# Mutating a minibinder against Skp1-related protein

The target is Skp1-related protein from Caenorhabditis elegans.

Target sequence: MSSEEQDVKIVTSDDVEFIVSPKIANQSKLLADFVVLNQREPIPLKNVTSEIFKKVIEWCEYHAEDIPKPPDNVEEKRTDDIGEWDVEFLKVDKGTLFELVLAATYLDIKGLFNVTCKSIANSIKGKSPEEIRAVFNLGNETNME

Starting binder: QSIRERARRNFRENERDLKEYLMYAYERSSDRSPEALKATFELINELFREMRERLKARLKLLQ

Here is the predicted structure of the unmutated complex.
């Protein structure tokens, strides 16, 4: 029973086509369903722009060679184990960060979702309430404009 | 259709996970005053309100 894994063709909301290898596509539970279907028609991602999808693919490419995840040995949602590359990758504006969270959720890429969450959580560590609001520009009713 | 329902389910599960990550970071914060706790809850609610609005807009495109 050999695998007939095929590249997955994607068309983003702004009509840009992507060709995604099985190794990359299998990191997304949504796209993995199409790796074995031999579907020739591009899969429309009406809710993800090419700009965001490029970043999703970049993350998946970097992590494609990751060592298999060890068993969970803490049972907590740790935030102190994000790698330096992921920290730098997530130095983006708030809007892009939210779009990455939504894209990871839609595409079902748990690893990407986890690191975006850790980035958000680490940005509040050790901060006062006022600093937390400033980091996310939330409830910025005191805007100097 | 099943893609929309799958996305909603994933969002609910991911919302729970994000709350857990935020609480983990807050529990390690040096400022655990009532003001910090209230600010953390307000932050969580505001983040999820914004994310829900974005999700709703994206799901409308799938109709």
């Amino acid at each position: 029973m050999s695998s007939e894994e095929q590249d997955v063709k994607i068309v983003t909301s702004d009509d840009v086509e992507f060709i995604v290898s099985p190794k990359i596509a299998n990191q997304s539970k949504l796209l993995a369903d199409f790796v074995v279907l031999n579907q020739r028609e591009p899969i429309p991602l009406k809710n993800v722009t090419s700009e965001i999808f490029k970043k999703v693919i970049e993350w998946c490419e970097y992590h494609a060679e990751d060592i298999p995840k060890p068993p969970d040995n803490v049972e907590e949602k740790r935030t102190d184990d994000i790698g330096e590359w992921d920290v730098e990758f997530l130095k983006v504006d708030k809007g892009t960060l939210f779009e990455l969270v939504l894209a990871a959720t839609y595409l079902d890429i748990k690893g990407l979702f986890n690191v975006t969450c850790k980035s958000i959580a680490n940005s509040i560590k050790g901060k006062s309430p006022e600093e937390i609001r400033a980091v996310f520009n939330l409830g910025n009713e005191t805007n100097m404009e | 259709q099943s893609i929309r329902e799958r996305a909603r389910r994933n969002f609910r599960e991911n919302e729970r996970d994000l709350k857990e990550y935020l609480m983990y970071a807050y529990e390690r914060s040096s400022d655990r005053s009532p003001e910090a706790l209230k600010a953390t809850f307000e932050l969580i609610n505001e983040l999820f309100r914004e994310m829900r609005e974005r999700l709703k807009a994206r799901l409308k495109l799938l109709q």

All structures and binding effects described here come from computation, not from measurement.

## Trial 1: R28->V + R58->K

Following R28->V + R58->K, the binder is predicted to bind about as strongly as before. Binder V28 rests against target K125, as the arginine does. Binder K58 keeps the salt bridge to target E99 and the hydrogen bond to the backbone of N47, so lysine seems an adequate substitute. The starting design remains the baseline.

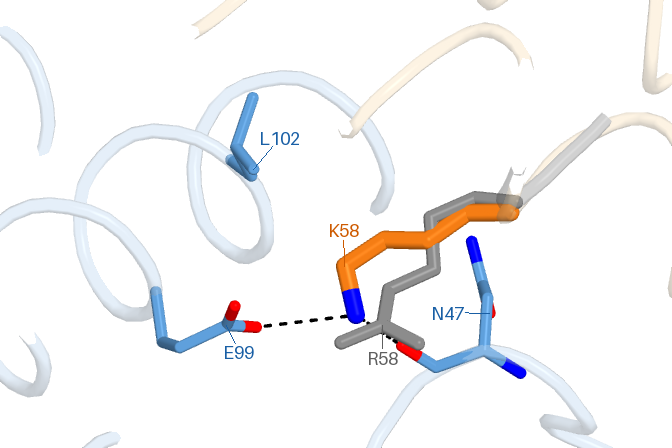
R58->K, with the old side chain in gray, the new one in orange and target N47, E99 and L102 in blue. Each close-up shows one of several predicted models, with close polar atoms joined by dashes; the text goes by what most predictions agree on, which may be fewer bonds.

## Trial 2: A7->G + Y21->M

What A7->G + Y21->M does to predicted binding is weaken it. In the baseline, binder A7 only grazes the target, while Y21 lies against target K77, R78, T79, C117 and K118 and hydrogen-bonds to N114. The mutant cannot be placed reliably. Losing the ring may be responsible, though glycine could also loosen helix 1.

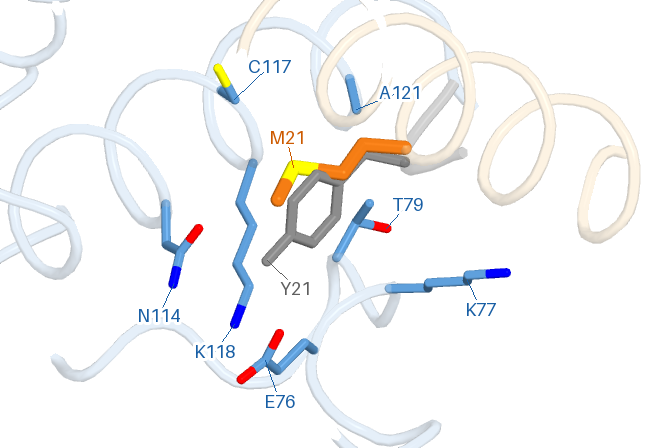
Y21->M, near target K77, T79, N114, C117 and K118.

## Trial 3: R6->K + E35->K

The modelled interaction between the target and the R6->K + E35->K variant suffers. In the baseline, binder R6 touches target L30 and pairs with D33, and binder E35 just reaches target P129. No dependable structure emerges to show which mutation matters.

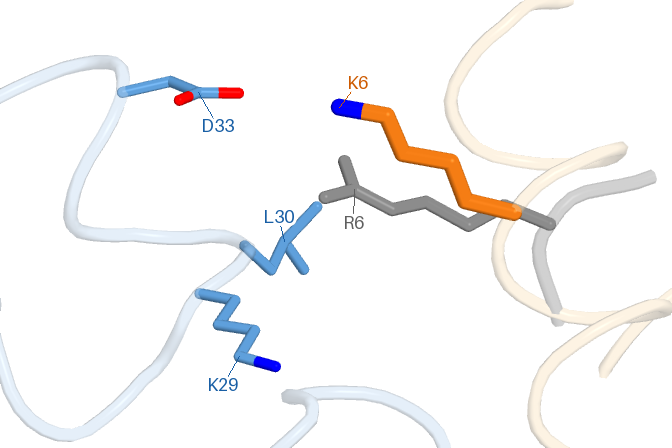
R6->K, near target K29, L30 and D33.

## Trial 4: R6->K + L62->E

Honestly, the R6->K + L62->E mutant looks like a wash in the prediction. Neither new side chain holds a lasting contact, and the salt bridge to target D33 disappears. Binder R6 thus seems dispensable, which points to E35->K, or the combination, in trial 3. The baseline stands.

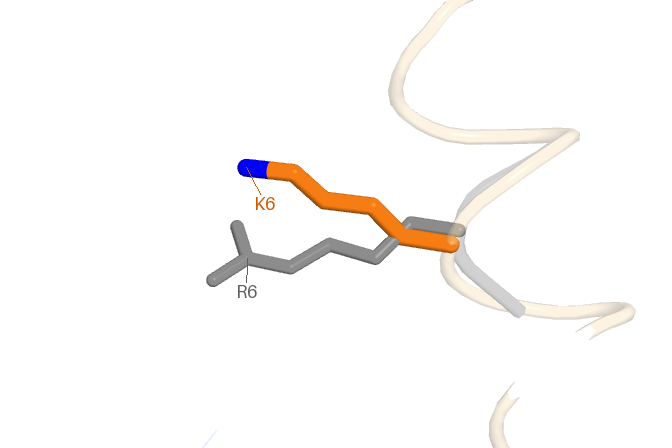
R6->K, with the old binder overlaid on the new pose and no target residue near enough to draw.

## Trial 5: D17->Q + Y21->D

Following D17->Q + Y21->D, the binder is expected to bind more weakly. Binder Q17 gains a hydrogen bond to target N114 but gives up the salt bridge to K110. Of the tyrosine's partners, binder D21 keeps only target C117. Both the lost charge pair and the smaller packing surface may contribute.

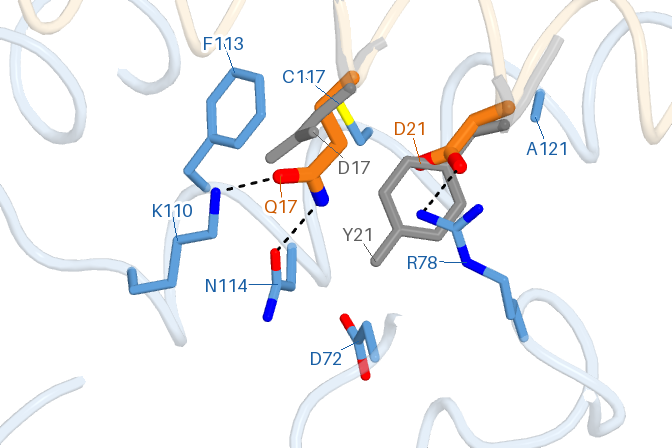
D17->Q + Y21->D, near target K110, F113, N114 and C117.

## Trial 6: N10->R + R58->A

What N10->R + R58->A does to computed binding is strengthen it greatly. Binder R10 keeps the hydrogen bond to the backbone of target T105, adds one to the backbone of Y106 and forms a salt bridge with D108. Binder A58 leaves target N47 and E99 and sits against Y106. A long cation reaching an acidic target residue is a plausible explanation, although neither mutation is tested alone. This variant becomes the baseline.

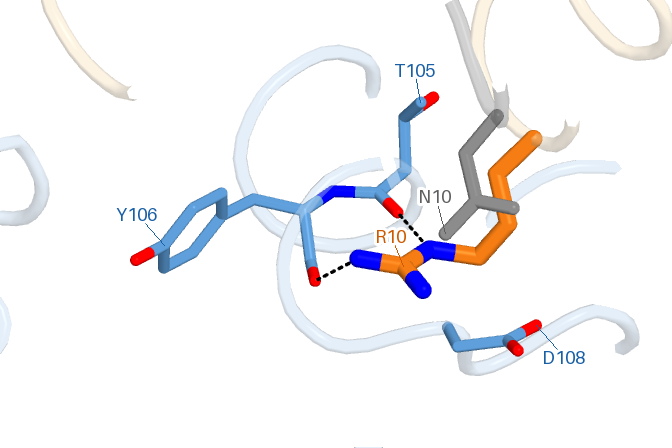
N10->R, near target T105, Y106 and D108.

## Trial 7: N14->L + E20->Y

The predicted interaction between the target and the N14->L + E20->Y variant suffers badly. The mutant has no trustworthy placement. In the baseline, binder N14 hydrogen-bonds to target T105 and K110, which a leucine side chain cannot do. Replacing binder E20 also removes a negative charge beside target K77, so either loss could matter.

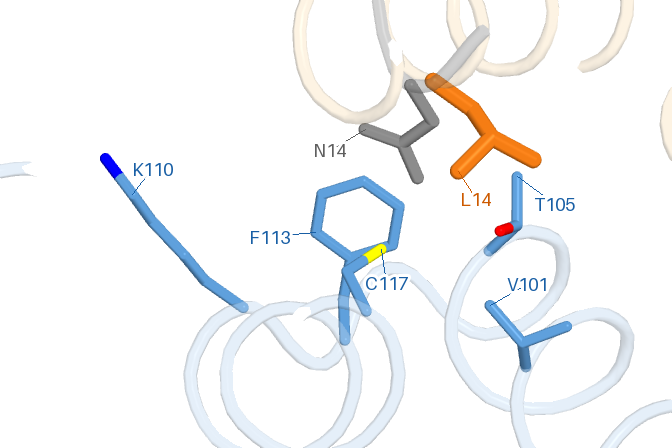
N14->L, near target T105, K110 and F113.

## Trial 8: D31->E + E42->K

Honestly, the D31->E + E42->K mutant looks like a large step backward in predicted binding. Binder loop position 31 has little contact before or after. Binder E42, on helix 2, forms a salt bridge with target R133, whereas K42 finds no stable partner. Reversing the charge beside an arginine is the likelier cause.

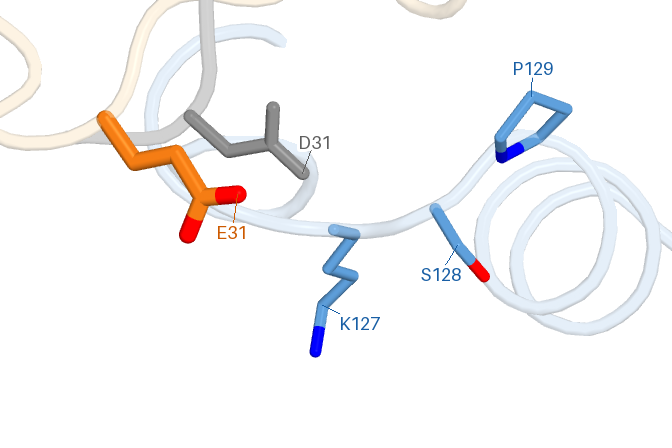
D31->E, near target K127, S128 and P129.

## Trial 9: D17->Q + Y21->E

Following D17->Q + Y21->E, the binder is predicted to bind far more weakly. Binder Q17 trades salt bridges with target K77 and K110 for a hydrogen bond to N114, and binder E21 retains only target C117. As in trial 5, moving the acid from position 17 to 21 seems to replace neither the charge pairing nor the ring.

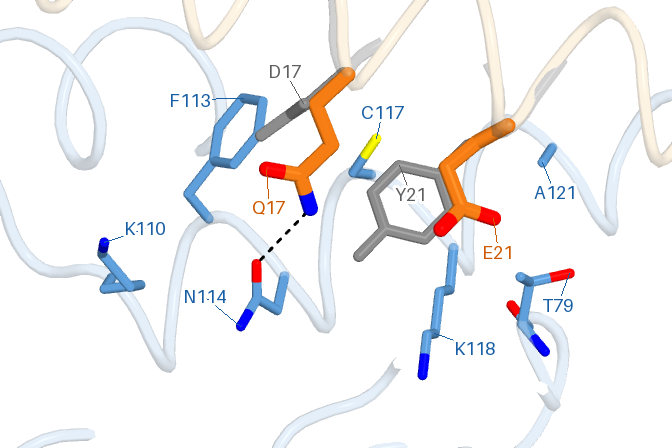
D17->Q + Y21->E, near target K110, N114, C117 and K118.

## Trial 10: L22->D + L61->K

What L22->D + L61->K does to modelled binding is weaken it sharply. No reliable complex results. In the baseline, binder L22 nestles against target I120, A121 and I124, a nonpolar patch where burying a carboxylate should be costly. Binder L61 touches target K46, so lysine there may add repulsion.

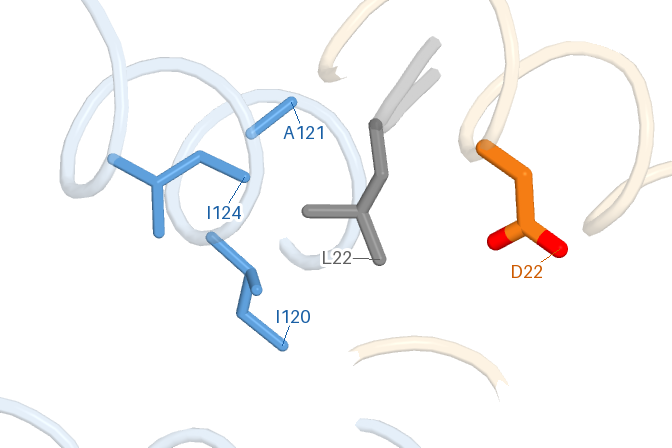
L22->D, near target I120, A121 and I124.

## Trial 11: N14->P + Y21->N

The computed interaction between the target and the N14->P + Y21->N variant suffers severely. The binder's position is uncertain, so the new contacts are unknown. Proline probably distorts helix 1 while removing the hydrogen bonds to target T105 and K110, and asparagine offers much less surface than binder Y21.

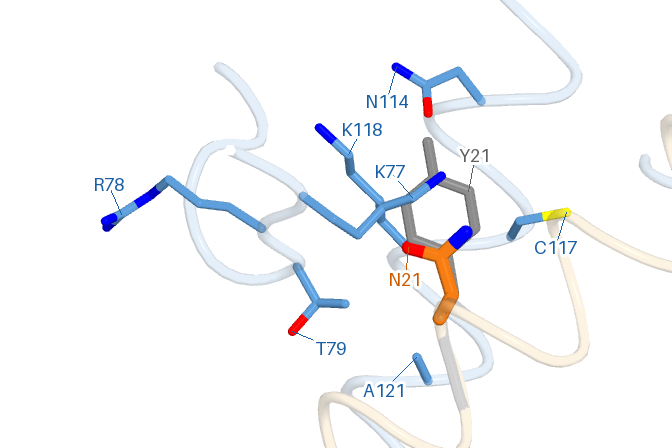
Y21->N, near target K77, T79, N114, C117 and K118.

## Trial 12: F11->A + A25->L

Honestly, the F11->A + A25->L mutant looks like a major predicted setback. In the baseline, binder F11 leans on target T105, and binder A25 on target A121. Shrinking the first may remove packing and enlarging the second may crowd the target helix, but there is no credible mutant structure to confirm either.

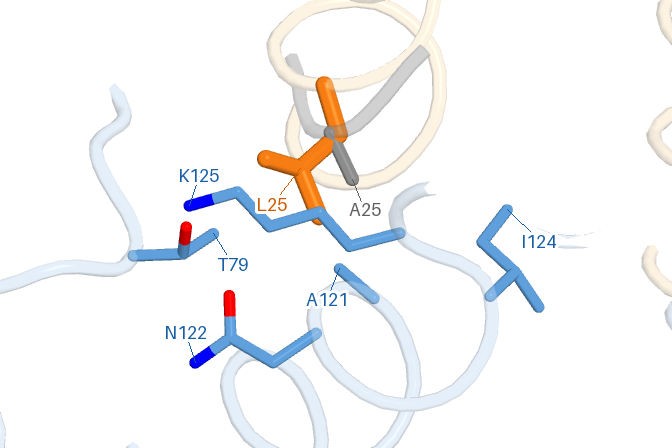
A25->L, near target A121, I124 and K125.

## Trial 13: L18->F + Y24->N

Following L18->F + Y24->N, expected binding is much weaker. Binder F18 keeps target C117 and also reaches I120. Binder N24 touches target K77 and hydrogen-bonds to its backbone, but loses the tyrosine's contact with R78 and T79. Uncovering that target loop may be the cost, though the extra bulk at 18 could contribute.

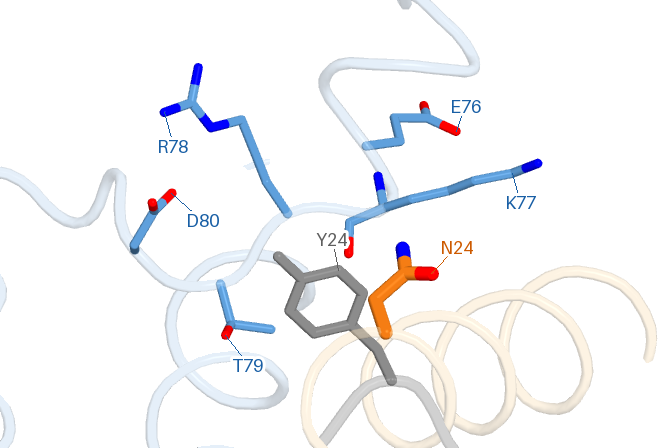
Y24->N, near target E76, K77, R78, T79 and D80.

## Trial 14: N14->Y + E50->K

What N14->Y + E50->K does to predicted binding is strengthen it. Binder Y14 spreads across target T105, D108, K110 and F113, hydrogen-bonding to D108 in place of T105 and K110. Binder position 50 touches target F98 either way. Unlike leucine or proline, tyrosine offers both a broad surface and a polar tip, which may explain the gain, though K50 could share the credit. Both mutations enter the baseline.

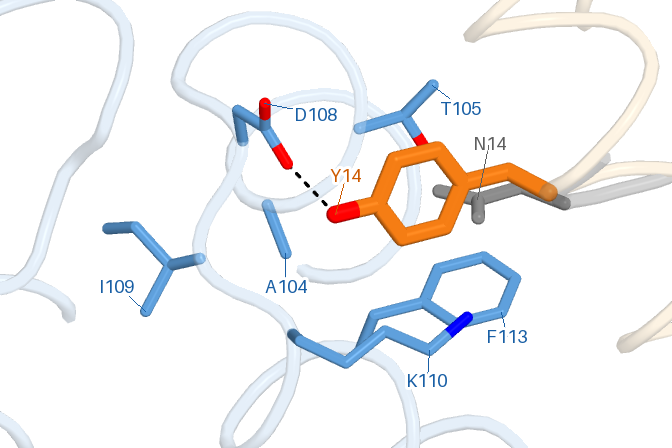
N14->Y, near target T105, D108, K110 and F113.

## Trial 15: Y24->V + A25->V

The modelled interaction between the target and the Y24->V + A25->V variant suffers greatly. Binder V24 loses the tyrosine's hold on target K77 and R78, while binder V25 still meets target A121. Together with trial 13, this suggests that the ring at 24 matters, although adjacent valines may also destabilize the helix.

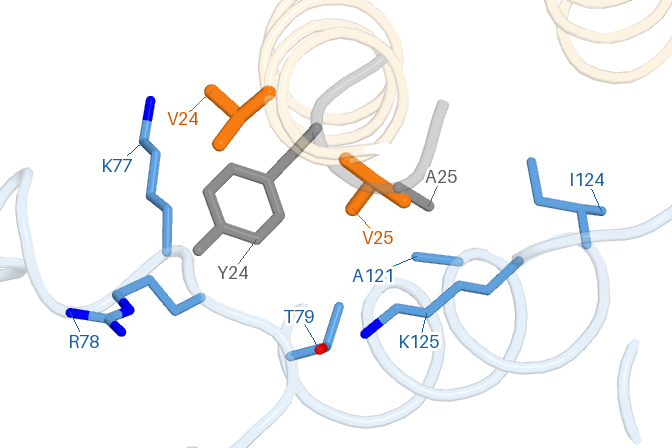
Y24->V + A25->V, near target K77, R78, A121 and I124.

## Trial 16: E35->D + E46->K

Honestly, the E35->D + E46->K mutant looks like a wash for computed binding. Binder D35 stays on target P129 and adds a salt bridge to R133. Binder K46 exchanges contact with target L138 for a hydrogen bond to N137. The new polar contacts bring no clear net gain, and the baseline is unchanged.

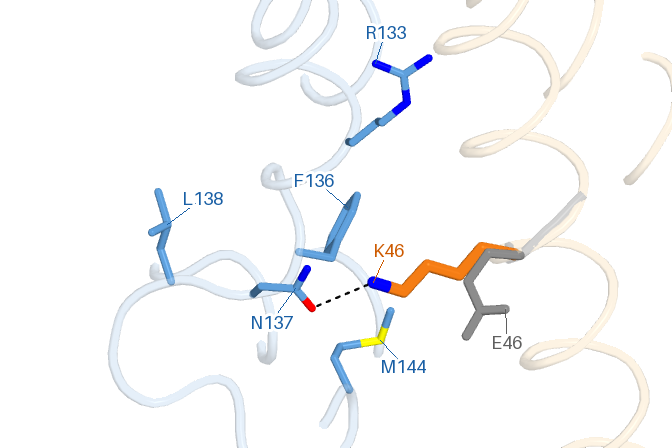
E46->K, near target R133, F136, N137 and L138.

## Trial 17: R10->E + L22->E

Following R10->E + L22->E, the binder is predicted to bind far more weakly. It settles into no convincing pose. Given the baseline contacts, binder E10 would face the like charge of target D108, and binder E22 would bring an acid to nonpolar target I120, A121 and I124, echoing trial 10.

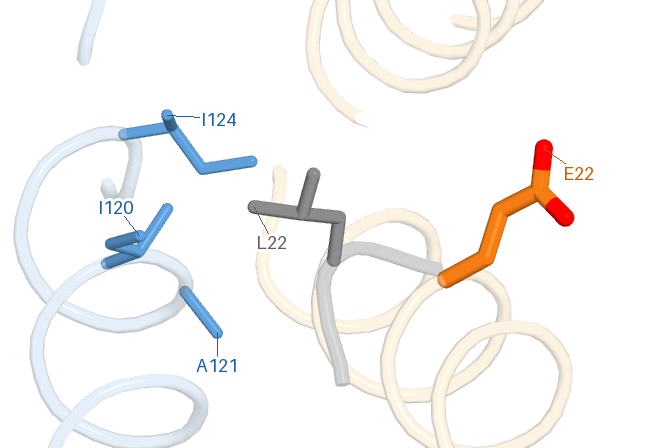
L22->E, near target I120, A121 and I124.

## Trial 18: R28->H + T40->V

What R28->H + T40->V does to expected binding is strengthen it. Before and after, binder position 28 only brushes target K125, with histidine also grazing E76, and binder position 40 only skims target I124 and I132. These faint contacts do not explain the gain. Elsewhere, binder Y14 gains hydrogen bonds to the backbone of target I109 and K110, while binder R10 loses its bond to target T105. This variant becomes the baseline.

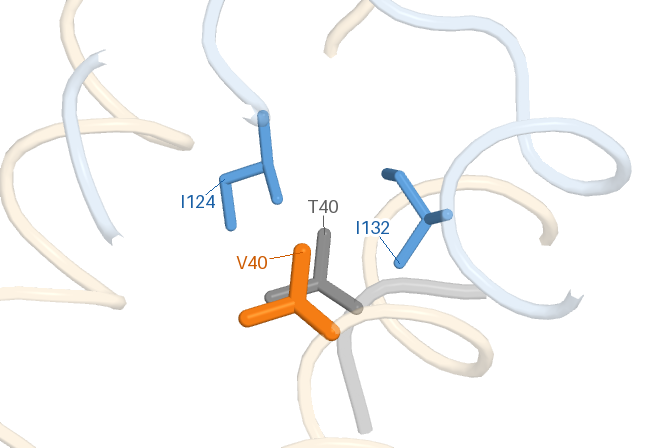
T40->V, near target I124 and I132.

## Trial 19: S29->V + R54->K

The predicted interaction between the target and the S29->V + R54->K variant suffers. Binder V29 touches target I132 but lacks the serine's hydrogen bond to the backbone of target G126. Binder K54 stays against target L102 and Y106 and hydrogen-bonds to the backbone of N47. The lost hydroxyl may matter, but binder H28 gains a backbone bond to target G126, so the cause is unclear. The baseline stands.

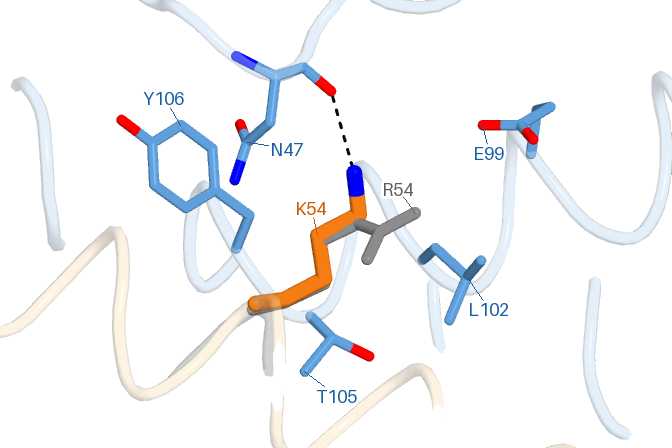
R54->K, near target N47, L102 and Y106.

## The resulting design

The best design is that of trial 18, which carries N10->R + N14->Y + R28->H + T40->V + E50->K + R58->A. It is predicted to bind far better than the start, and its interface is modelled with confidence.

Final binder: QSIRERARRRFREYERDLKEYLMYAYEHSSDRSPEALKAVFELINELFRKMRERLKAALKLLQ

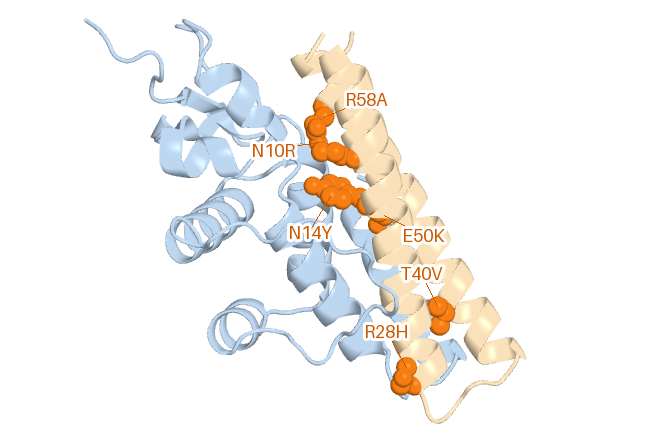
The whole final complex, with the target in pale blue, the binder in pale orange and side chains that differ from the start as orange spheres.

## What this target wants from a binder

Because the mutations come in pairs, preferences at single positions are inferences. On helix 1, the predictions favor a long cation at binder position 10 and a hydrogen-bonding aromatic at 14, both reaching target D108, with an acid at 17 for target K77 and K110. They favor tyrosines at 21 and 24 to cover the target loop around K77, leucine at 22 for the nonpolar patch at target I120 and A121, and probably a small residue at 25.

Beyond that helix, they favor an acid at binder position 42 opposite target R133 and, less certainly, an acid at 35 and serine at 29. Binder L43 and L47 supply nonpolar packing against target F98 but are untested. Positions 6, 28, 46, 50 and 58 appear to tolerate change.

The predictions argue against acids at binder positions 10, 21 and 22, lysine at 42, leucine or proline at 14, and smaller side chains in place of the tyrosines at 21 and 24.